# Editing a minibinder against a stage 0 sporulation protein A homolog

The target was a bacterial stage 0 sporulation protein A homolog.

Target sequence: MRAIIVEDEFPAREELKYFIKNFSKIEILNEFDNGVEVLKFIQENIVDVIFLDINIPLLDGMLLARTINNFKFKPKIVFITAYKEHAVDAFELEAFDYILKPYSDDRIISMLNKLEKSGSSNISTDNKLEEENKIDQRSKASSISLWKNDKLRVVNVKDIYYCEARERETIVYTKDSEYVVKGPIKEFEKNLDSNLFFKTHRSYIVNVFKINEIIPWFNNTYKLRLNDINSEIPVSRSKIKDFRMIMNI

Starting binder sequence: MSIEDQIFAAFERALMRRINELPDGELDDAVERLVEDYEDALDAVDYGEDEDEVLARFERAVQ

Modelled complex:
Amino acid sequence: MRAIIVEDEFPAREELKYFIKNFSKIEILNEFDNGVEVLKFIQENIVDVIFLDINIPLLDGMLLARTINNFKFKPKIVFITAYKEHAVDAFELEAFDYILKPYSDDRIISMLNKLEKSGSSNISTDNKLEEENKIDQRSKASSISLWKNDKLRVVNVKDIYYCEARERETIVYTKDSEYVVKGPIKEFEKNLDSNLFFKTHRSYIVNVFKINEIIPWFNNTYKLRLNDINSEIPVSRSKIKDFRMIMNI
Amino acid sequence: MSIEDQIFAAFERALMRRINELPDGELDDAVERLVEDYEDALDAVDYGEDEDEVLARFERAVQ
């Protein structure tokens, strides 16, 4: 089994090489720090496995993986990344595994064992993660604990005005405070009651009972102004139909 | 097939054309620009621009 490693951070790349060399028979053909050179290499070389970080320069690992999936000899793709938010996309691309950094020894060794035994129905069952068919409705807690100033603050969910995605974090806004939550907005959304909150944009979730004004905007979209705070929230085109239904407009 | 899938298909064709046709010294800038155009097209769809217009504009820009 022949592999390449795509990782632009030297310590992360060396750590992965250590586990591959000591806990598998996988041969490392080459190492790359960007996706362009990967595409050139795999057009001319047969590769069985790609170990791929998402955050690489120029062509990110998700775009790279989607591109590679259209190749004649499609390698298995193992994502090794600090970002949680792409796990659903990786599943849709039929990635072999998705490993969050930092990883435990057991997690990476388990993945390497499954990889070498690929084609086993038991291993394939373990890699067929359950579809996300559990609804977020079970996350209907009336209060949630959020970190601020080295303390957990108990926040009533009804007092949340909106949430904003920023890189690897979710910012949660109340009337008087903002809270930083590690992780993507999709994961935080699971803590929210879908009767109170609506995702208006890929980067925004809004408490519909805090909306003060719905302002017509470009291309038959809306901007929202909320009670008590000076924020404007976009409603994206793909969300307009559902938003109109919820707001009875 | 979603509009995002259609935009990606155009992106992929444009990407592979650049990889196969441009000299190495021009490739980084060309790919960076192509990725920016792809991201702008996705943002335009999210912001509510007409999907057929966004796709047609993107396809012309990356030809």

All structures and changes in binding described here were predicted by computation, and none was measured.

## Variant 1: Phe8 to Met, Asp28 to Thr, Tyr38 to Phe, Gly48 to Asn

Relative to the starting binder, these four edits were predicted to be harmful. Phe8, in the binder's first helix, had lain against target Leu63 and Arg66, while Asp28 and Tyr38, in the second, had met target Leu58 and Leu63, respectively. The variant docked differently, with Met8 against target Leu58 and with Thr28 and Phe38 only grazing other sites. Loop position 48 made no lasting contact in either design. The starting binder remained the current lead.

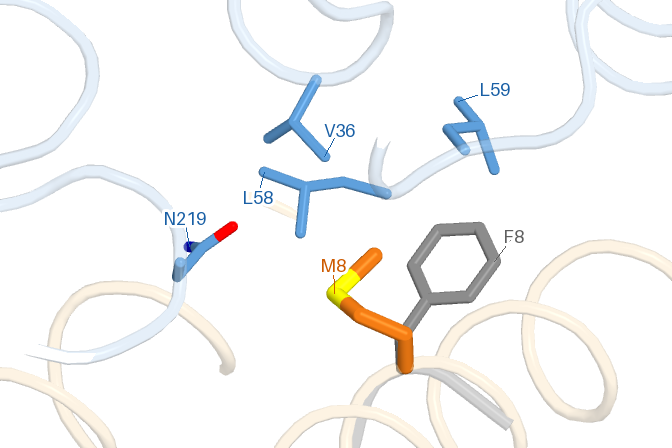
Phe8 to Met is shown with target Val36, Leu58, Leu59 and Asn219, with the old side chain gray, the new one orange and target residues blue. Here and below, any dashes link polar atoms that lie close in one sampled model; only those that persist from model to model count as bonds in the text.

## Variant 2: Phe8 to Glu, Leu15 to Val, Asp46 to Leu, Glu49 to Asn

This combination was predicted to be very harmful. It removed the Phe8 ring, shortened the first-helix leucine that had rested on target Leu39 and Leu59, and took away the charge that had paired Asp46 with target Arg202. Loop residue Glu49 had no regular partner. The variant could not be placed reliably on the target, and the damage could not be assigned to one edit.

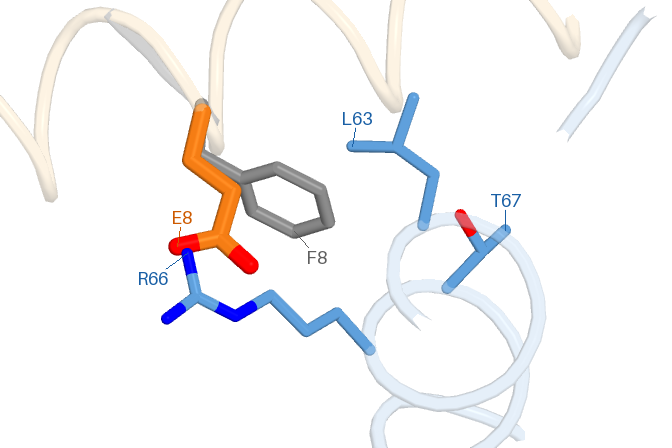
Phe8 to Glu is shown with target Leu63, Arg66 and Thr67.

## Variant 3: Leu15 to Gly, Met16 to Gly

Two adjacent glycines were predicted to be severely harmful. Leu15 had covered target Leu39 and Leu59, and Met16 had reached target Gln43 and Phe71. Without them, no convincing complex emerged. Glycine offers no side chain to bury and tends to destabilize helices, so both the packing and the first helix may have suffered.

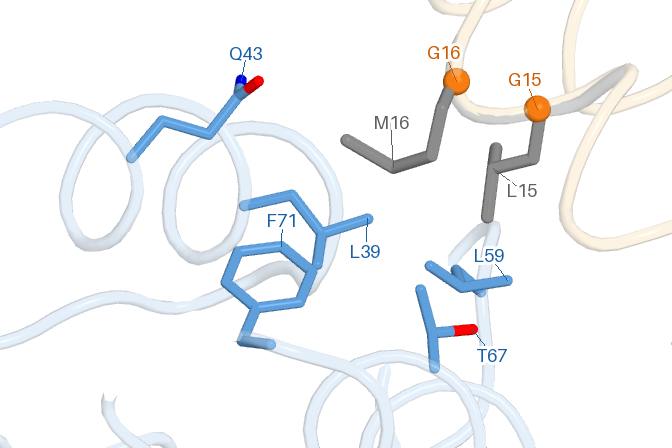
Leu15 to Gly and Met16 to Gly appear with target Leu39, Gln43, Leu59 and Phe71.

## Variant 4: Leu15 to Asn, Leu27 to Asp

Making both leucines polar was predicted to be very harmful, and left the binder's placement uncertain. Leu27, in the second helix, had touched target Val36, extending the nonpolar contact made by Leu15. Asparagine and aspartate are costly to bury without polar partners, which probably made them poor matches for this surface.

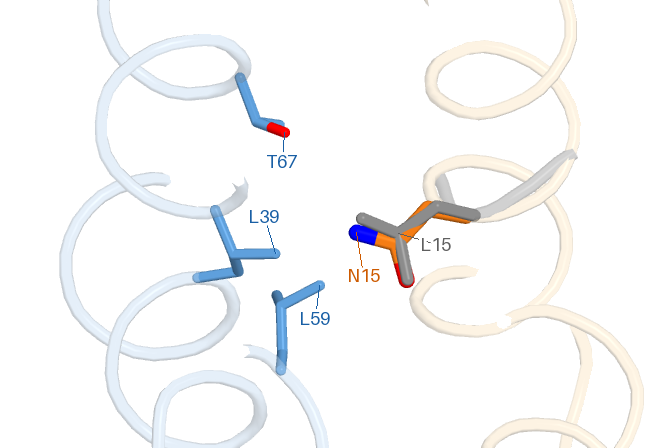
Leu15 to Asn is shown with target Leu39, Leu59 and Thr67.

## Variant 5: Glu12 to Ala, Val35 to Asp, Asp46 to Leu, Glu49 to Tyr

Together, these edits were predicted to be harmful. The binder shifted, losing the hydrogen bond from Glu12 to target Asn70 and the salt bridge from Asp46 to target Arg202, while Tyr49 found no partner. Val35, in the second helix, had packed against target Leu63, which Asp35 only brushed. A charge beside that leucine was a plausible cost, although it was not tested alone.

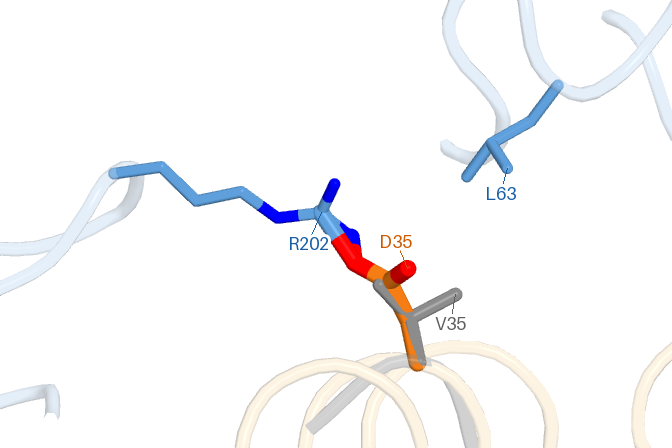
Val35 to Asp is shown with target Leu63 and Arg202.

## Variant 6: Glu12 to Ala, Glu49 to Gln

This pair was predicted to be helpful. Ala12, in the first helix, gave up the hydrogen bond to target Asn70 and scarcely reached that residue. However, the binder shifted so that Phe8 gained contact with target Thr67 and Met16 with target Leu39. The smaller side chain may have let the helix settle more favorably. Position 49 still made no steady contact, though a contribution from it could not be excluded. Both edits were carried forward in the current lead.

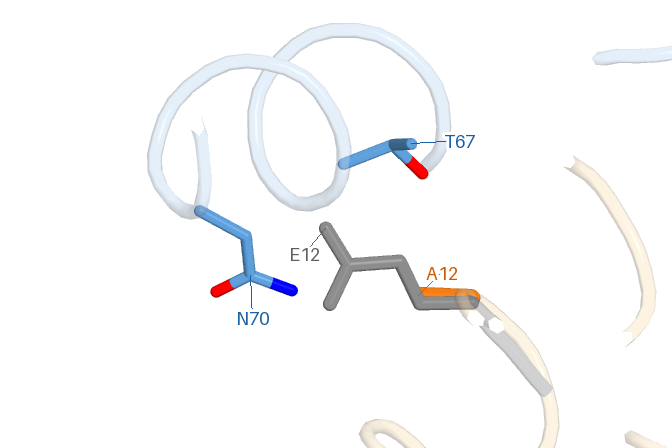
Glu12 to Ala is shown with target Thr67 and Asn70.

## Variant 7: Phe8 to Glu, Ala10 to Val, Glu32 to Arg, Tyr47 to Arg

These edits were predicted to be very helpful. Phe8 had rested on target Arg66 and Thr67. Glu8 still lay along that arginine, but added a salt bridge to it and a hydrogen bond to target Asn70, while binder Asp5 lost its own bridge to the arginine. In the second helix, Arg32 leaned on target Leu58, which Glu32 had hardly reached. Val10 and Arg47 had no consistent partners.

The binder also moved, seating Ala12 against target Thr67 and Asn70 and bringing Met16 to target Phe218. Better charge pairing and packing could both have contributed. Glu8 had also appeared in variant 2, so its presence alone did not ensure a gain. All four edits entered the current lead.

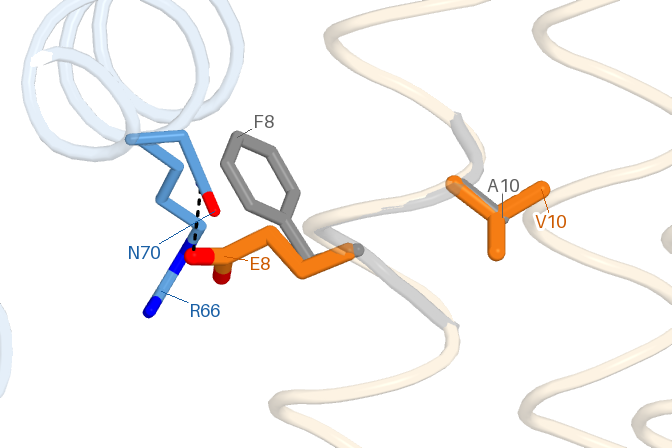
Phe8 to Glu and Ala10 to Val appear with target Arg66 and Asn70.

## Variant 8: Met16 to Gln, Asp24 to Trp

Against the updated lead, this pair was predicted to be highly harmful. Met16 had been nestled among target Leu39, Phe71, Phe218 and Asn219, and Asp24, in the second helix, had formed a salt bridge with target Lys40. No dependable docking remained, perhaps because a polar amide entered a largely nonpolar site just as a charge pair was removed.

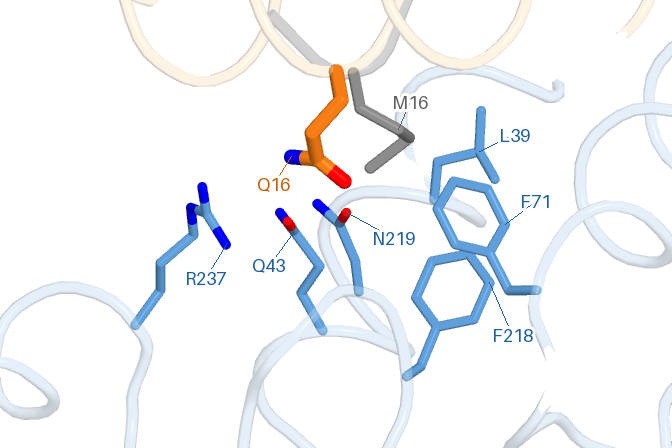
Met16 to Gln is shown with target Leu39, Phe71, Phe218 and Asn219.

## Variant 9: Glu8 to Asn, Ala12 to Met, Asn20 to Arg, Asp28 to Ser

The four edits were predicted to be very harmful. The binder took up a different position, in which Asn8 hydrogen-bonded to the backbone of target Asn70 but made no salt bridge. Met12 lay on target Phe71, away from the alanine's former partners. Arg20 lost the contacts of Asn20 with target Gln43 and Arg237, and Ser28 only skimmed target Leu58 and Leu63. Extra bulk at position 12 may have displaced the helix.

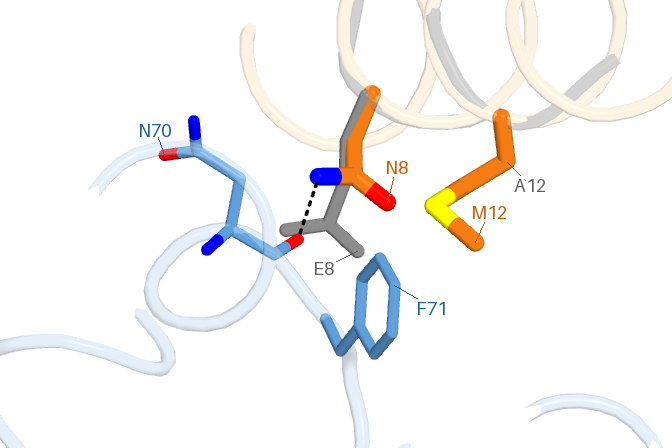
Ala12 to Met and Glu8 to Asn appear with target Asn70 and Phe71.

## Variant 10: Glu8 to Leu, Phe11 to Leu, Met16 to Phe, Val35 to Tyr

This largely hydrophobic set was predicted to be severely harmful, and yielded no trustworthy complex. Phe11, in the first helix, had covered target Leu59 and Leu63, and Val35 had shared the latter. Shrinking one while enlarging the other may have spoiled their fit, in addition to the loss of Glu8's polar bonds.

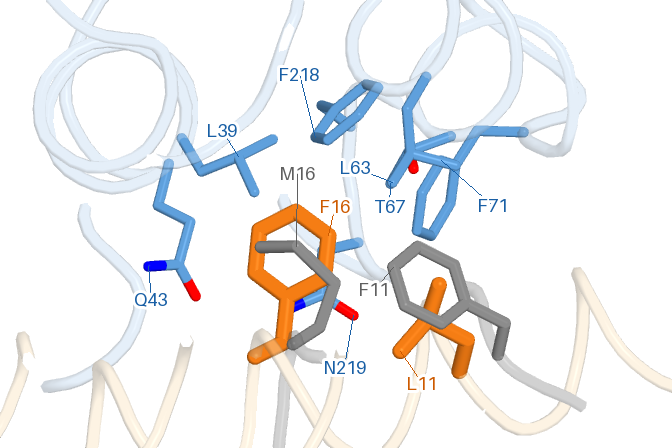
Met16 to Phe and Phe11 to Leu appear with target Leu39, Leu63, Phe71 and Phe218.

## Variant 11: Glu8 to Trp, Met16 to Ser

These two edits were predicted to be very harmful. Tryptophan could not reproduce the salt bridge to target Arg66, and serine was probably too short and polar to fill the methionine's site beside target Phe71 and Phe218. This reading rested on the old contacts, since the variant had no well-defined placement.

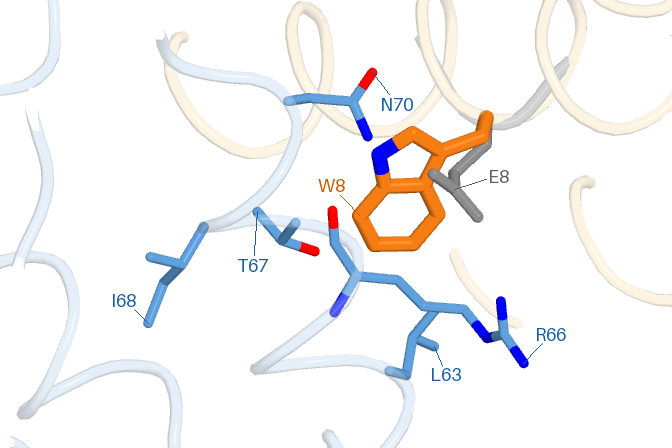
Glu8 to Trp is shown with target Leu63, Arg66, Thr67 and Asn70.

## Variant 12: Glu8 to Tyr, Phe11 to Tyr, Met16 to Arg, Asn20 to Thr

Changing these four first-helix residues was predicted to be highly harmful. The edits removed the charge facing target Arg66, added a hydroxyl to the ring that had covered target Leu59 and Leu63, and altered the hydrogen-bonding partner of target Gln43. Arginine also seemed ill suited to the nonpolar surroundings of Met16. No reliable arrangement was available to separate these effects.

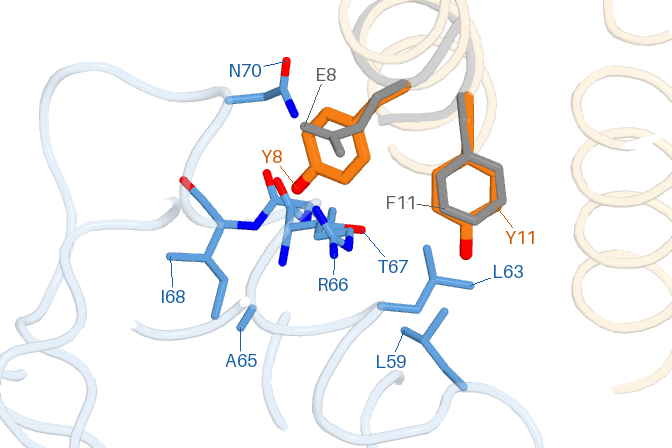
Glu8 to Tyr and Phe11 to Tyr appear with target Leu59, Leu63, Arg66 and Asn70.

## Variant 13: Glu8 to Gln, Leu15 to Ala

This pair was predicted to be very harmful. The binder shifted, and neither new side chain kept a regular contact. Met16 also parted from target Phe218, and Ile19 from target Val36. Neutralizing the glutamate while trimming a central leucine apparently loosened the first helix beyond the edited sites.

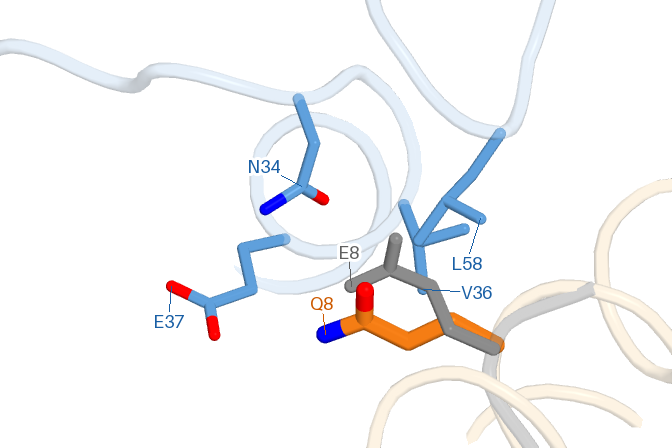
Glu8 to Gln is shown with target Asn34, Val36, Glu37 and Leu58.

## Variant 14: Glu8 to Leu, Met16 to Phe, Ile19 to Leu, Asp28 to Tyr

In combination, these edits were predicted to be harmful. Phe16 kept the methionine's partners and added target Gln43, and Tyr28 stayed on target Leu58. However, Leu8 touched target Arg66 without any polar bond, and Leu19 met only target Leu39, whereas Ile19 had also reached target Val36 and Lys40. Ala12 lost target Thr67, and Asn20 lost target Arg237.

Because Leu8 and Phe16 allowed a defined complex here, the larger penalty in variant 10 probably involved Leu11 or Tyr35.

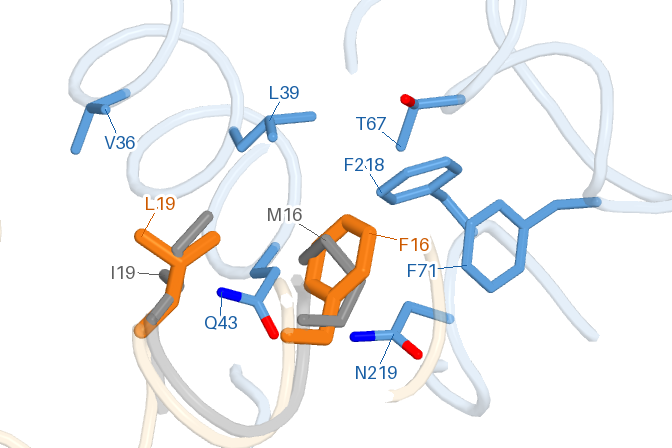
Met16 to Phe and Ile19 to Leu appear with target Val36, Leu39, Gln43, Phe71 and Phe218.

## Variant 15: Glu8 to Ser, Leu15 to Val, Val31 to Met, Val35 to Ile

These edits were predicted to be harmless, leaving binding essentially unchanged. Ser8 lacked the salt bridge but hydrogen-bonded to target Asn70, and Val15 met target Thr67 in place of Leu39 and Leu59. Met31 retained target Val36 and Leu58, while Ile35 extended from target Leu63 to Leu58 and Leu59 as well. Elsewhere, Ala12 gained target Phe71 and Asn20 lost target Arg237. Broader packing by the second helix may have offset the losses. The current lead was kept.

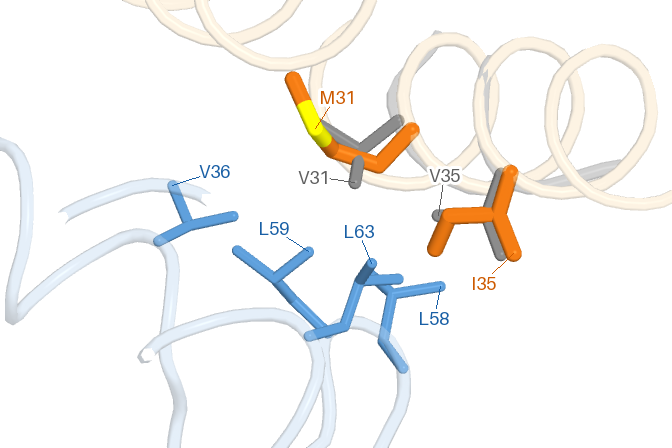
Val35 to Ile and Val31 to Met appear with target Val36, Leu58, Leu59 and Leu63.

## Variant 16: Glu8 to Asp, Leu15 to Pro

The two edits were predicted to be severely harmful, and no credible docking was found. Aspartate kept the negative charge but had less reach toward target Arg66 and Asn70. Proline was the likelier cause, since it lacks the backbone hydrogen needed within a helix and replaced the leucine that had covered target Leu39 and Leu59.

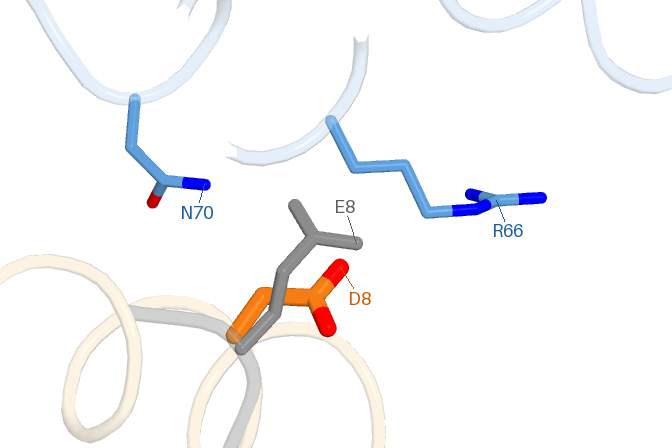
Glu8 to Asp is shown with target Arg66 and Asn70.

## The final design and what the target wants

The best design was variant 7, predicted to bind far better than the start. It carried Phe8 to Glu, Ala10 to Val, Glu12 to Ala, Glu32 to Arg, Tyr47 to Arg and Glu49 to Gln.

Final binder sequence: MSIEDQIEAVFARALMRRINELPDGELDDAVRRLVEDYEDALDAVDRGQDEDEVLARFERAVQ

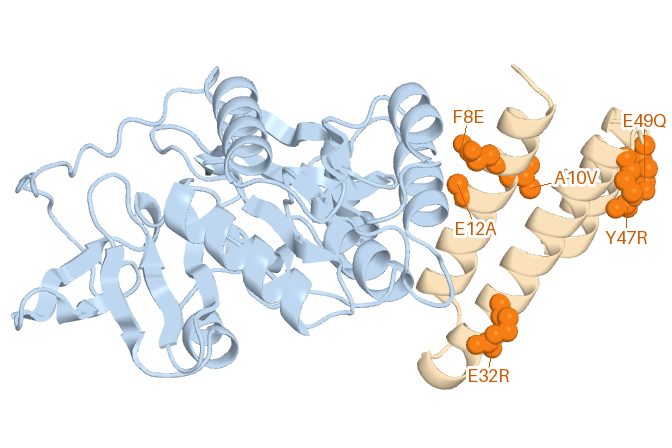
The final complex is shown with the target pale blue, the binder pale orange and side chains that differ from the start as orange spheres.

Every variant combined edits, so preferences at single positions remained inferences. The predictions favored a hydrophobic face on the binder's first helix: Phe11 and Leu15 over target Leu39, Leu59 and Leu63, Met16 beside target Phe71 and Phe218, and Ile19 against target Val36, Leu39 and Lys40. On the second helix, Leu27, Val31, Val35 and Tyr38 covered target Val36, Leu58 and Leu63, with apparent room for somewhat larger nonpolar residues at 31 and 35.

Around this core, the predictions favored a small residue at binder position 12 and a polar one at 8 that could reach target Asn70. Glutamate there also paired with target Arg66, although serine was tolerated in one combination. The best design also kept Asn20 hydrogen-bonded to target Gln43 and Asp24 paired with target Lys40.

The predictions went against variants with glycine, alanine, proline or asparagine at binder position 15, glycine or polar residues at 16, aspartate at 27 or 35, or as much bulk as methionine at 12 or tyrosine at 35.